The target is a nuclear transport factor 2 family protein from an unclassified Colwellia, and the sequence used here may be just one domain of it. The site is a broad surface of strands rich in aromatic and aliphatic side chains, bordered by a short helical stretch and several loops. All structures and outcomes here are computed, and none has been measured in an assay.

Target sequence: MAIYTPNAHVMSGDKKITSDNLAIKKYWTPNKESQWQLISYTVISEELIIEGNMASDIGYYTGDSQYQEGRKREFNGAYVIVWRKIDGVWLIHLDMWNSSK

The binder is a nanobody, numbered sequentially along its chain rather than by an antibody scheme.

Starting design: QVQLVESGGGLVQPGGSLRLSCAASGFIFNALAMAWFRQAPGKEREGVSWLIVRFNSTTYVDSVKDRFTISRHNANNTVYLQMNMLKPEDTAIYYCAAYYTGGGLPSGGGNIYWGQGTQVTVSS

Modelled complex:
Amino acid sequence: MAIYTPNAHVMSGDKKITSDNLAIKKYWTPNKESQWQLISYTVISEELIIEGNMASDIGYYTGDSQYQEGRKREFNGAYVIVWRKIDGVWLIHLDMWNSSK
Amino acid sequence: QVQLVESGGGLVQPGGSLRLSCAASGFIFNALAMAWFRQAPGKEREGVSWLIVRFNSTTYVDSVKDRFTISRHNANNTVYLQMNMLKPEDTAIYYCAAYYTGGGLPSGGGNIYWGQGTQVTVSS
């Protein structure tokens, strides 16, 4: 399957929890109409705690995107990912983030 | 400009092998996961193999299990897909993808950054 558990959750900071498998699939499906392209993206792990078949992963992200070939925009924030190990494979169970300005 | 660039595709006979490479300038090893997808003519793009970067663990769809191996080489920021015992049904455009936490990515695109693809054709 994908990198998500069957009952995963995505929390984009818009006060919603997305738990529907089809809706989560849209998060990892390419958007052909976007005029922004990713220039750089860095994840810096702050803490990873593993307890049995679960792990708590927190850190930061930062990057740059560009509108067509013109304006660039920096972005950053923090994330929390809860991992679950199912059948020997670690999968994302929850992905939550907060954007900074 | 940062890009995911696939290479190593081509024409190969059934039973043969190919090694696909995915190179990136700078951020491939900061991803949550790396993956290979493929798209056969007339079909939707489907996942083939995943590497969970944090845990260095791998996953494969059943149709390629034991024939394909995903790996990465930290020194050159490259992810590979070794494809053995190739079959005509493996014919497709193969795409490298990188998964990130959803924060900050351009709207509507989700958490995945894609390469341009490389053609693999398995035919006599």

The first mutant combines N30G in CDR1 with G104P in CDR3, and it is predicted to stabilize the complex. Asn30 rests against the target's Thr42, whereas glycine only grazes its Tyr41 and Val43, and Pro104 makes no lasting contact. The gains lie elsewhere: the binder's Val2 pairs its backbone with target Leu38, and its Pro106 forms a backbone hydrogen bond to target Ser34. Changes in loop shape may be responsible, though neither replacement can be credited alone. This design becomes the current lead.

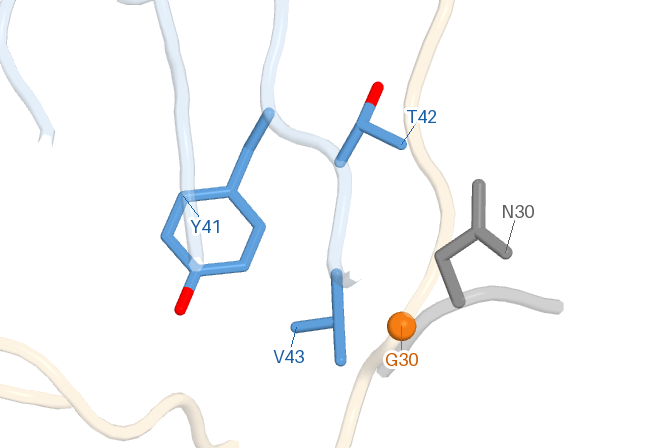
N30G near Tyr41, Thr42 and Val43, with the old side chain in gray, the new one in orange and target residues in blue. Here and below, any dashes link polar atoms that lie close in one sampled model; the text counts only contacts that most of the models share.

Pairing F27T in CDR1 with G108S in CDR3 is predicted to be neutral. In the current lead, Phe27 and Gly108 make backbone hydrogen bonds with the target's Tyr41 and Asn31, respectively, and their replacements only brush the surface. New contacts from the binder's Ser57 to target Val89 and Trp90 may offset the loss. Like every neutral mutant, this one is not carried forward.

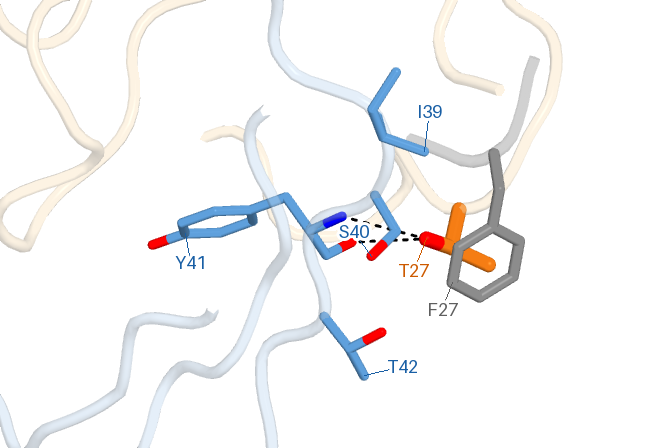
F27T beside target residues Ile39, Ser40, Tyr41 and Thr42.

G30S with G102R is predicted to destabilize the complex severely, and both are dropped. The original glycines touch the target lightly, Gly102 of CDR3 near its Tyr61 and Trp97. The mutant has no reliably modelled binding position, so its contacts cannot be read. Arginine may be too large for that space, but the serine could also contribute.

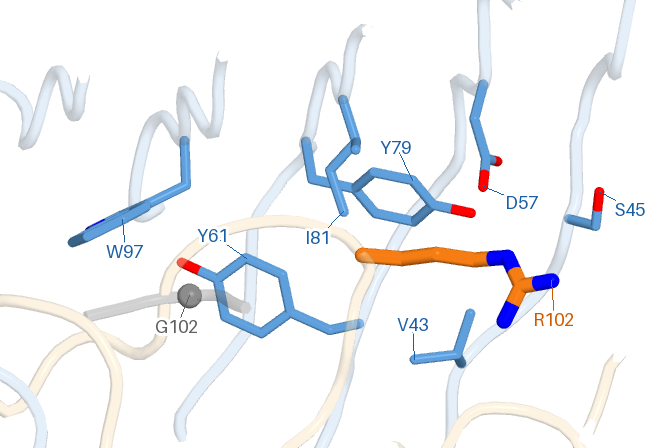
G102R laid onto the earlier design's pose, near target Tyr61, Tyr79, Ile81 and Trp97.

For I112V in CDR3, the predicted effect is negligible. Valine lies against the target's Trp28 just as isoleucine does, suggesting that the extra carbon adds little.

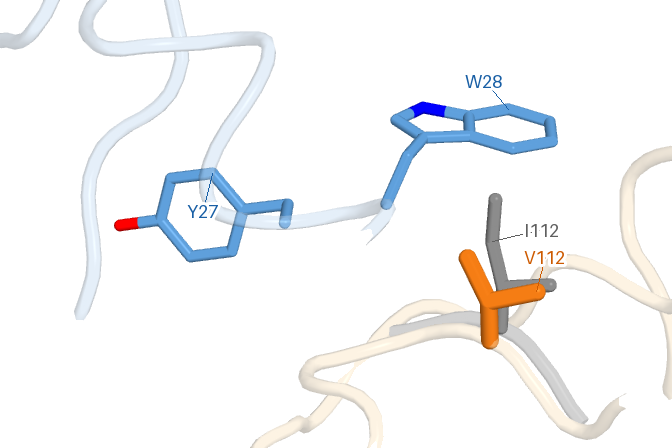
I112V next to the target's Tyr27 and Trp28.

The CDR3 pair Y100P and T101G is predicted to be deleterious, so the current lead stands. Proline keeps the contact that Tyr100 makes with target Tyr41. Glycine, however, gives up Thr101's backbone hydrogen bond to Tyr41, its packing on target Tyr79 and its hydrogen bond to target Asp95. Threonine offers both a methyl and a hydroxyl to this mixed patch, making its loss a plausible cause, although proline may also distort the loop.

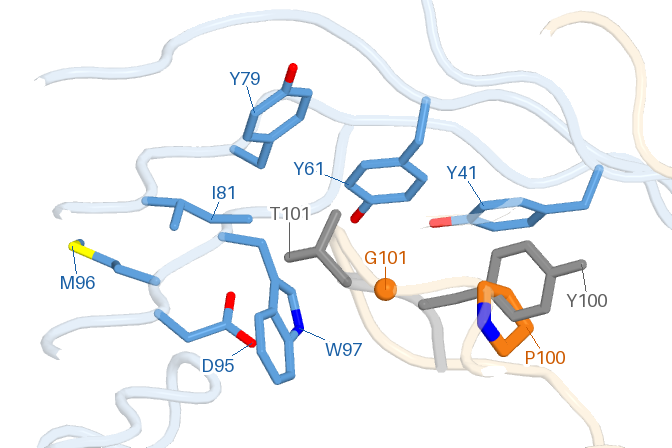
Y100P and T101G with target residues including Tyr41, Tyr79 and Asp95.

L32F in CDR1 is predicted to be neutral. Leucine sits on the target's Ile81 and Trp83, and the larger ring also reaches its Val43 and Tyr79. This hydrophobic patch apparently accepts more bulk without rewarding it.

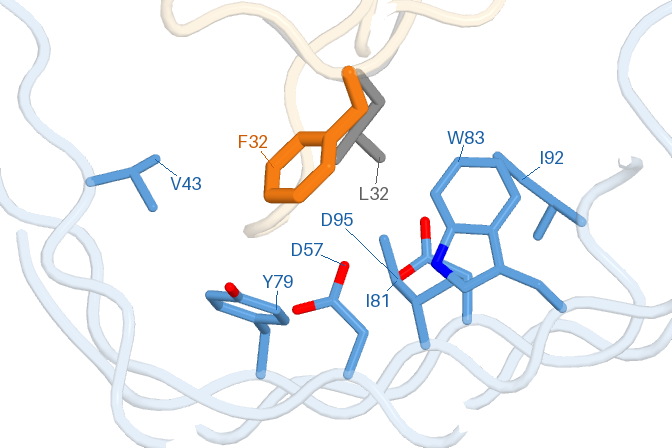
L32F among target Val43, Tyr79, Ile81 and Trp83.

When L32F is joined by S107R in CDR3, the predicted effect is again negligible. Phenylalanine makes the same wider contact. Ser107 skims the target around Asn31 and Trp36, while arginine finds no stable partner, so its charge seems to go unused.

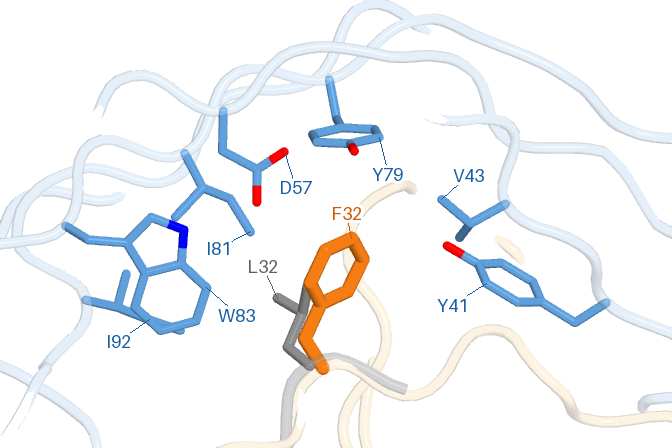
L32F in the double mutant, near target Val43, Tyr79, Ile81 and Trp83.

Y100L is predicted neither to stabilize nor to destabilize the complex. Leucine takes over the packing against target Tyr41, which suggests that this CDR3 position needs neither a ring nor a hydroxyl.

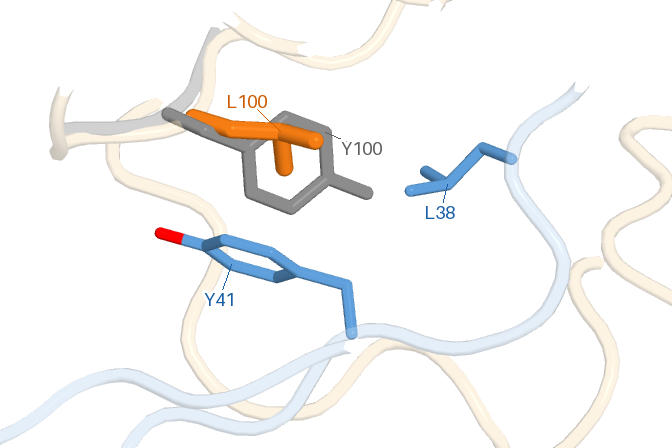
Y100L alongside the target's Leu38 and Tyr41.

The predicted effect of G30T with Y99R is negative, and neither is kept. Threonine loses even glycine's faint contacts. In CDR3, Tyr99 lies on target Ile3, but arginine meets target Trp28 instead. The binder shifts, and its Val2 loses hold of target Leu38. A positive charge may suit these largely nonpolar surroundings poorly, though the two replacements cannot be separated.

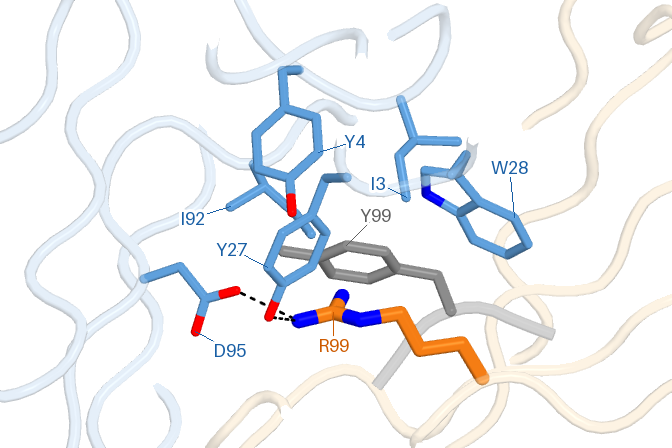
Y99R near target Ile3, Tyr4, Trp28 and Asp95.

F55I in CDR2, together with G102P, is predicted to be strongly deleterious and is discarded. Isoleucine retains Phe55's contacts with the target's Ile50, Trp83 and Trp90 but misses its Ala55. Proline makes more contact than glycine, reaching target Tyr41, Ile81, Asp95 and Trp97, yet the neighboring Thr101 loses its hydrogen bond to Asp95. The binder's Arg54 also leaves target Leu48. The added contacts may come at the cost of better ones nearby.

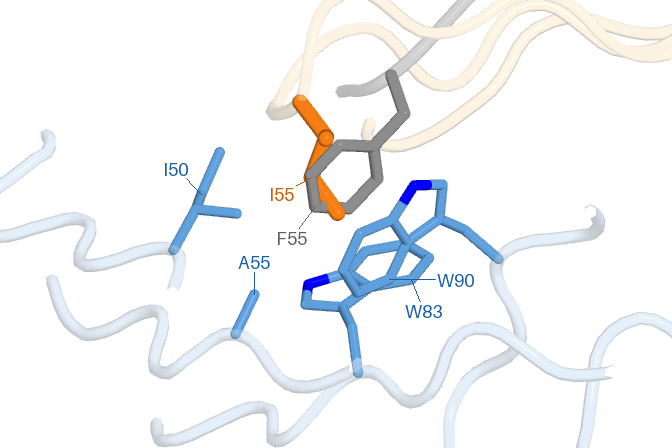
F55I against target Ile50, Ala55, Trp83 and Trp90.

Two CDR3 replacements, G103L and P106I, are together predicted to be neutral. Gly103 hardly meets the target, while leucine reaches its Leu38, Tyr41 and Phe75. Isoleucine trades Pro106's contacts with target Ser34, Ser65 and Phe75 for packing on Trp36 and Arg73. The gains and losses may simply cancel.

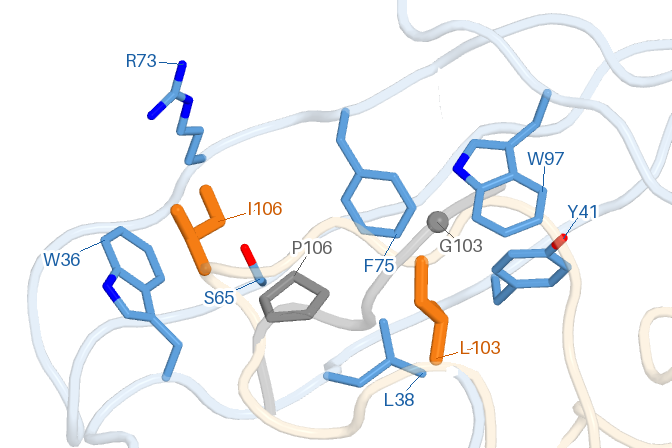
G103L and P106I with target Trp36, Leu38, Tyr41, Arg73 and Phe75.

G110Y plus I112V leaves the predicted stability about the same. The new CDR3 tyrosine settles against target Tyr27, which glycine only grazes, and valine again holds target Trp28. Extra aromatic contact at this helical edge appears to be worth little.

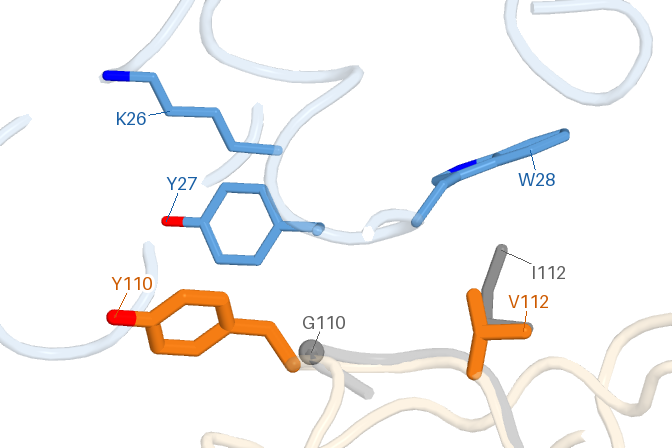
G110Y and I112V beside target Lys26, Tyr27 and Trp28.

R54H in CDR2 with Y99Q is predicted to destabilize the complex, and the current lead is retained. Arg54 forms a salt bridge with target Asp57 and a hydrogen bond to target Tyr79. Histidine, shorter and mostly uncharged, loses Tyr79 and offers Asp57 only a hydrogen bond. Glutamine still touches target Ile3. The lost charge pair is a likely cost, but removing Tyr99's ring may matter too.

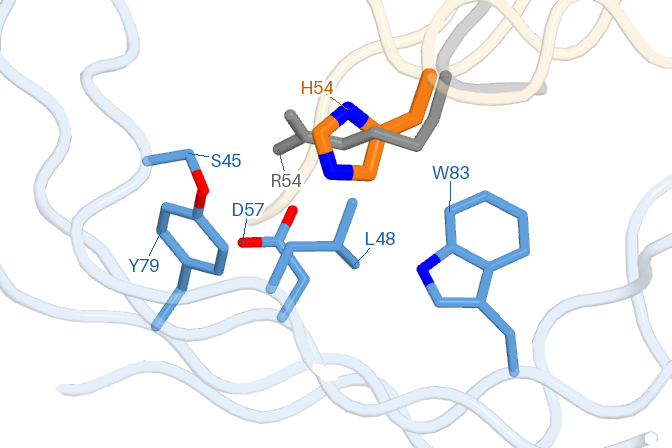
R54H near target Ser45, Leu48, Asp57 and Tyr79.

G108Y is predicted to be neutral. This CDR3 position exchanges its backbone pairing with target Asn31 for a backbone hydrogen bond to Ser34 and packing on Trp36. Meanwhile the binder's Pro106 loses several contacts, so the loop seems to rearrange without net gain.

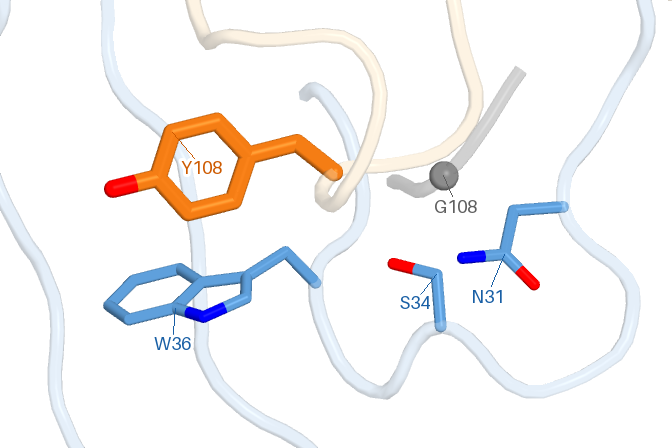
G108Y with the target's Asn31, Ser34 and Trp36.

F29D in CDR1 is predicted to be beneficial. Phe29 pairs its backbone with target Tyr41, while aspartate merely brushes target Val43. The binder's Ser57 gains a hydrogen bond to the backbone of target Trp90, but that bond also appears in neutral and deleterious mutants, so the contacts do not explain the result. F29D joins N30G and G104P in the current lead.

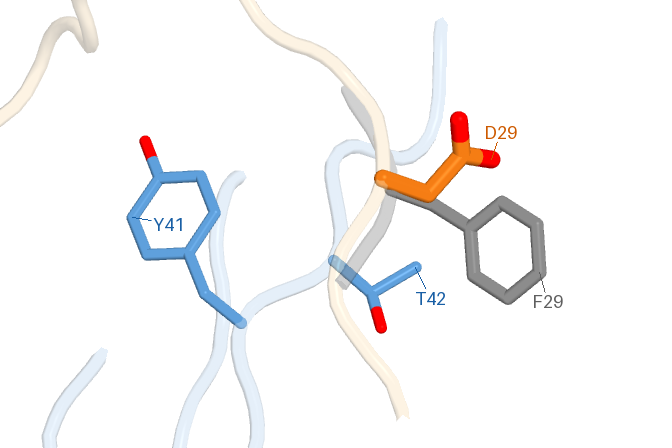
F29D near target Tyr41 and Thr42.

For S57L in CDR2 with Y113V in CDR3, the predicted effect is positive, and both are kept. Leucine gives up serine's hydrogen bond and lies against the target's Ile50 and Trp90, a natural setting for a nonpolar side chain. Valine preserves Tyr113's contact with target Leu38. The binder also shifts, bringing its Glu44 into a salt bridge with target Lys25 and its Gly47 into backbone pairing with target Met1. Either replacement could drive the gain.

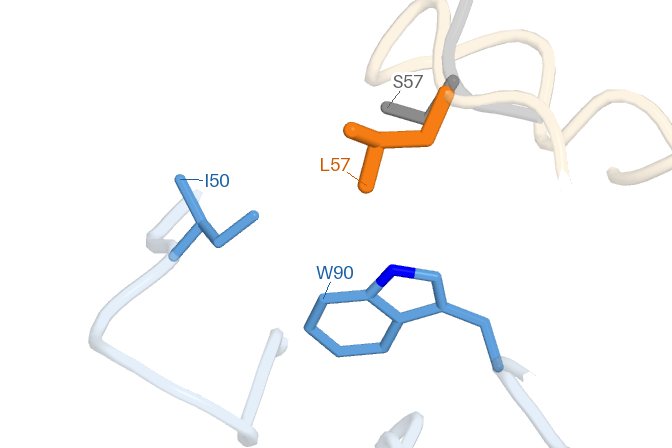
S57L beside target Ile50 and Trp90, with the old binder laid onto the new pose.

The best design overall carries F29D, N30G, S57L, G104P and Y113V. It is predicted to form a much more stable complex than the starting design, and its interface is modelled with confidence.

Final design: QVQLVESGGGLVQPGGSLRLSCAASGFIDGALAMAWFRQAPGKEREGVSWLIVRFNLTTYVDSVKDRFTISRHNANNTVYLQMNMLKPEDTAIYYCAAYYTGGPLPSGGGNIVWGQGTQVTVSS

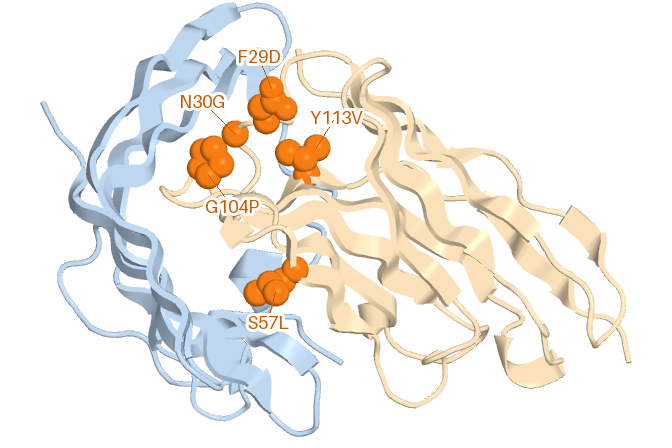
The whole final complex, with the target in pale blue, the binder in pale orange and side chains that differ from the start as orange spheres.

The predictions favor a binder that covers this target's hydrophobic strands and meets their embedded acidic residues with suitable partners. In CDR2, that means nonpolar Ile52, Phe55 and Leu57 over the target's Ile50, Trp83 and Trp90, with a long, positive Arg54 near its Asp57. In CDR3, it means Tyr99 and Thr101, whose hydroxyls can both reach target Asp95 in the final model. Around the edge, the binder's Phe37, Ile112 and Trp114 cover target Trp28, while its Val2 and Val113 meet Leu38.

Moderately sized hydrophobic side chains appear sufficient at binder positions 32, 100, 112 and 113. Aspartate is favored at 29, and glycine at 30 together with proline at 104. The predictions argue for caution in replacing the binder's Gly30, Arg54, Phe55, Tyr99, Thr101 or Gly102, although each of those setbacks involves a pair of replacements. They give no reason to add bulk just for more contact, since larger side chains at 32, 103, 108 and 110 bring no predicted gain.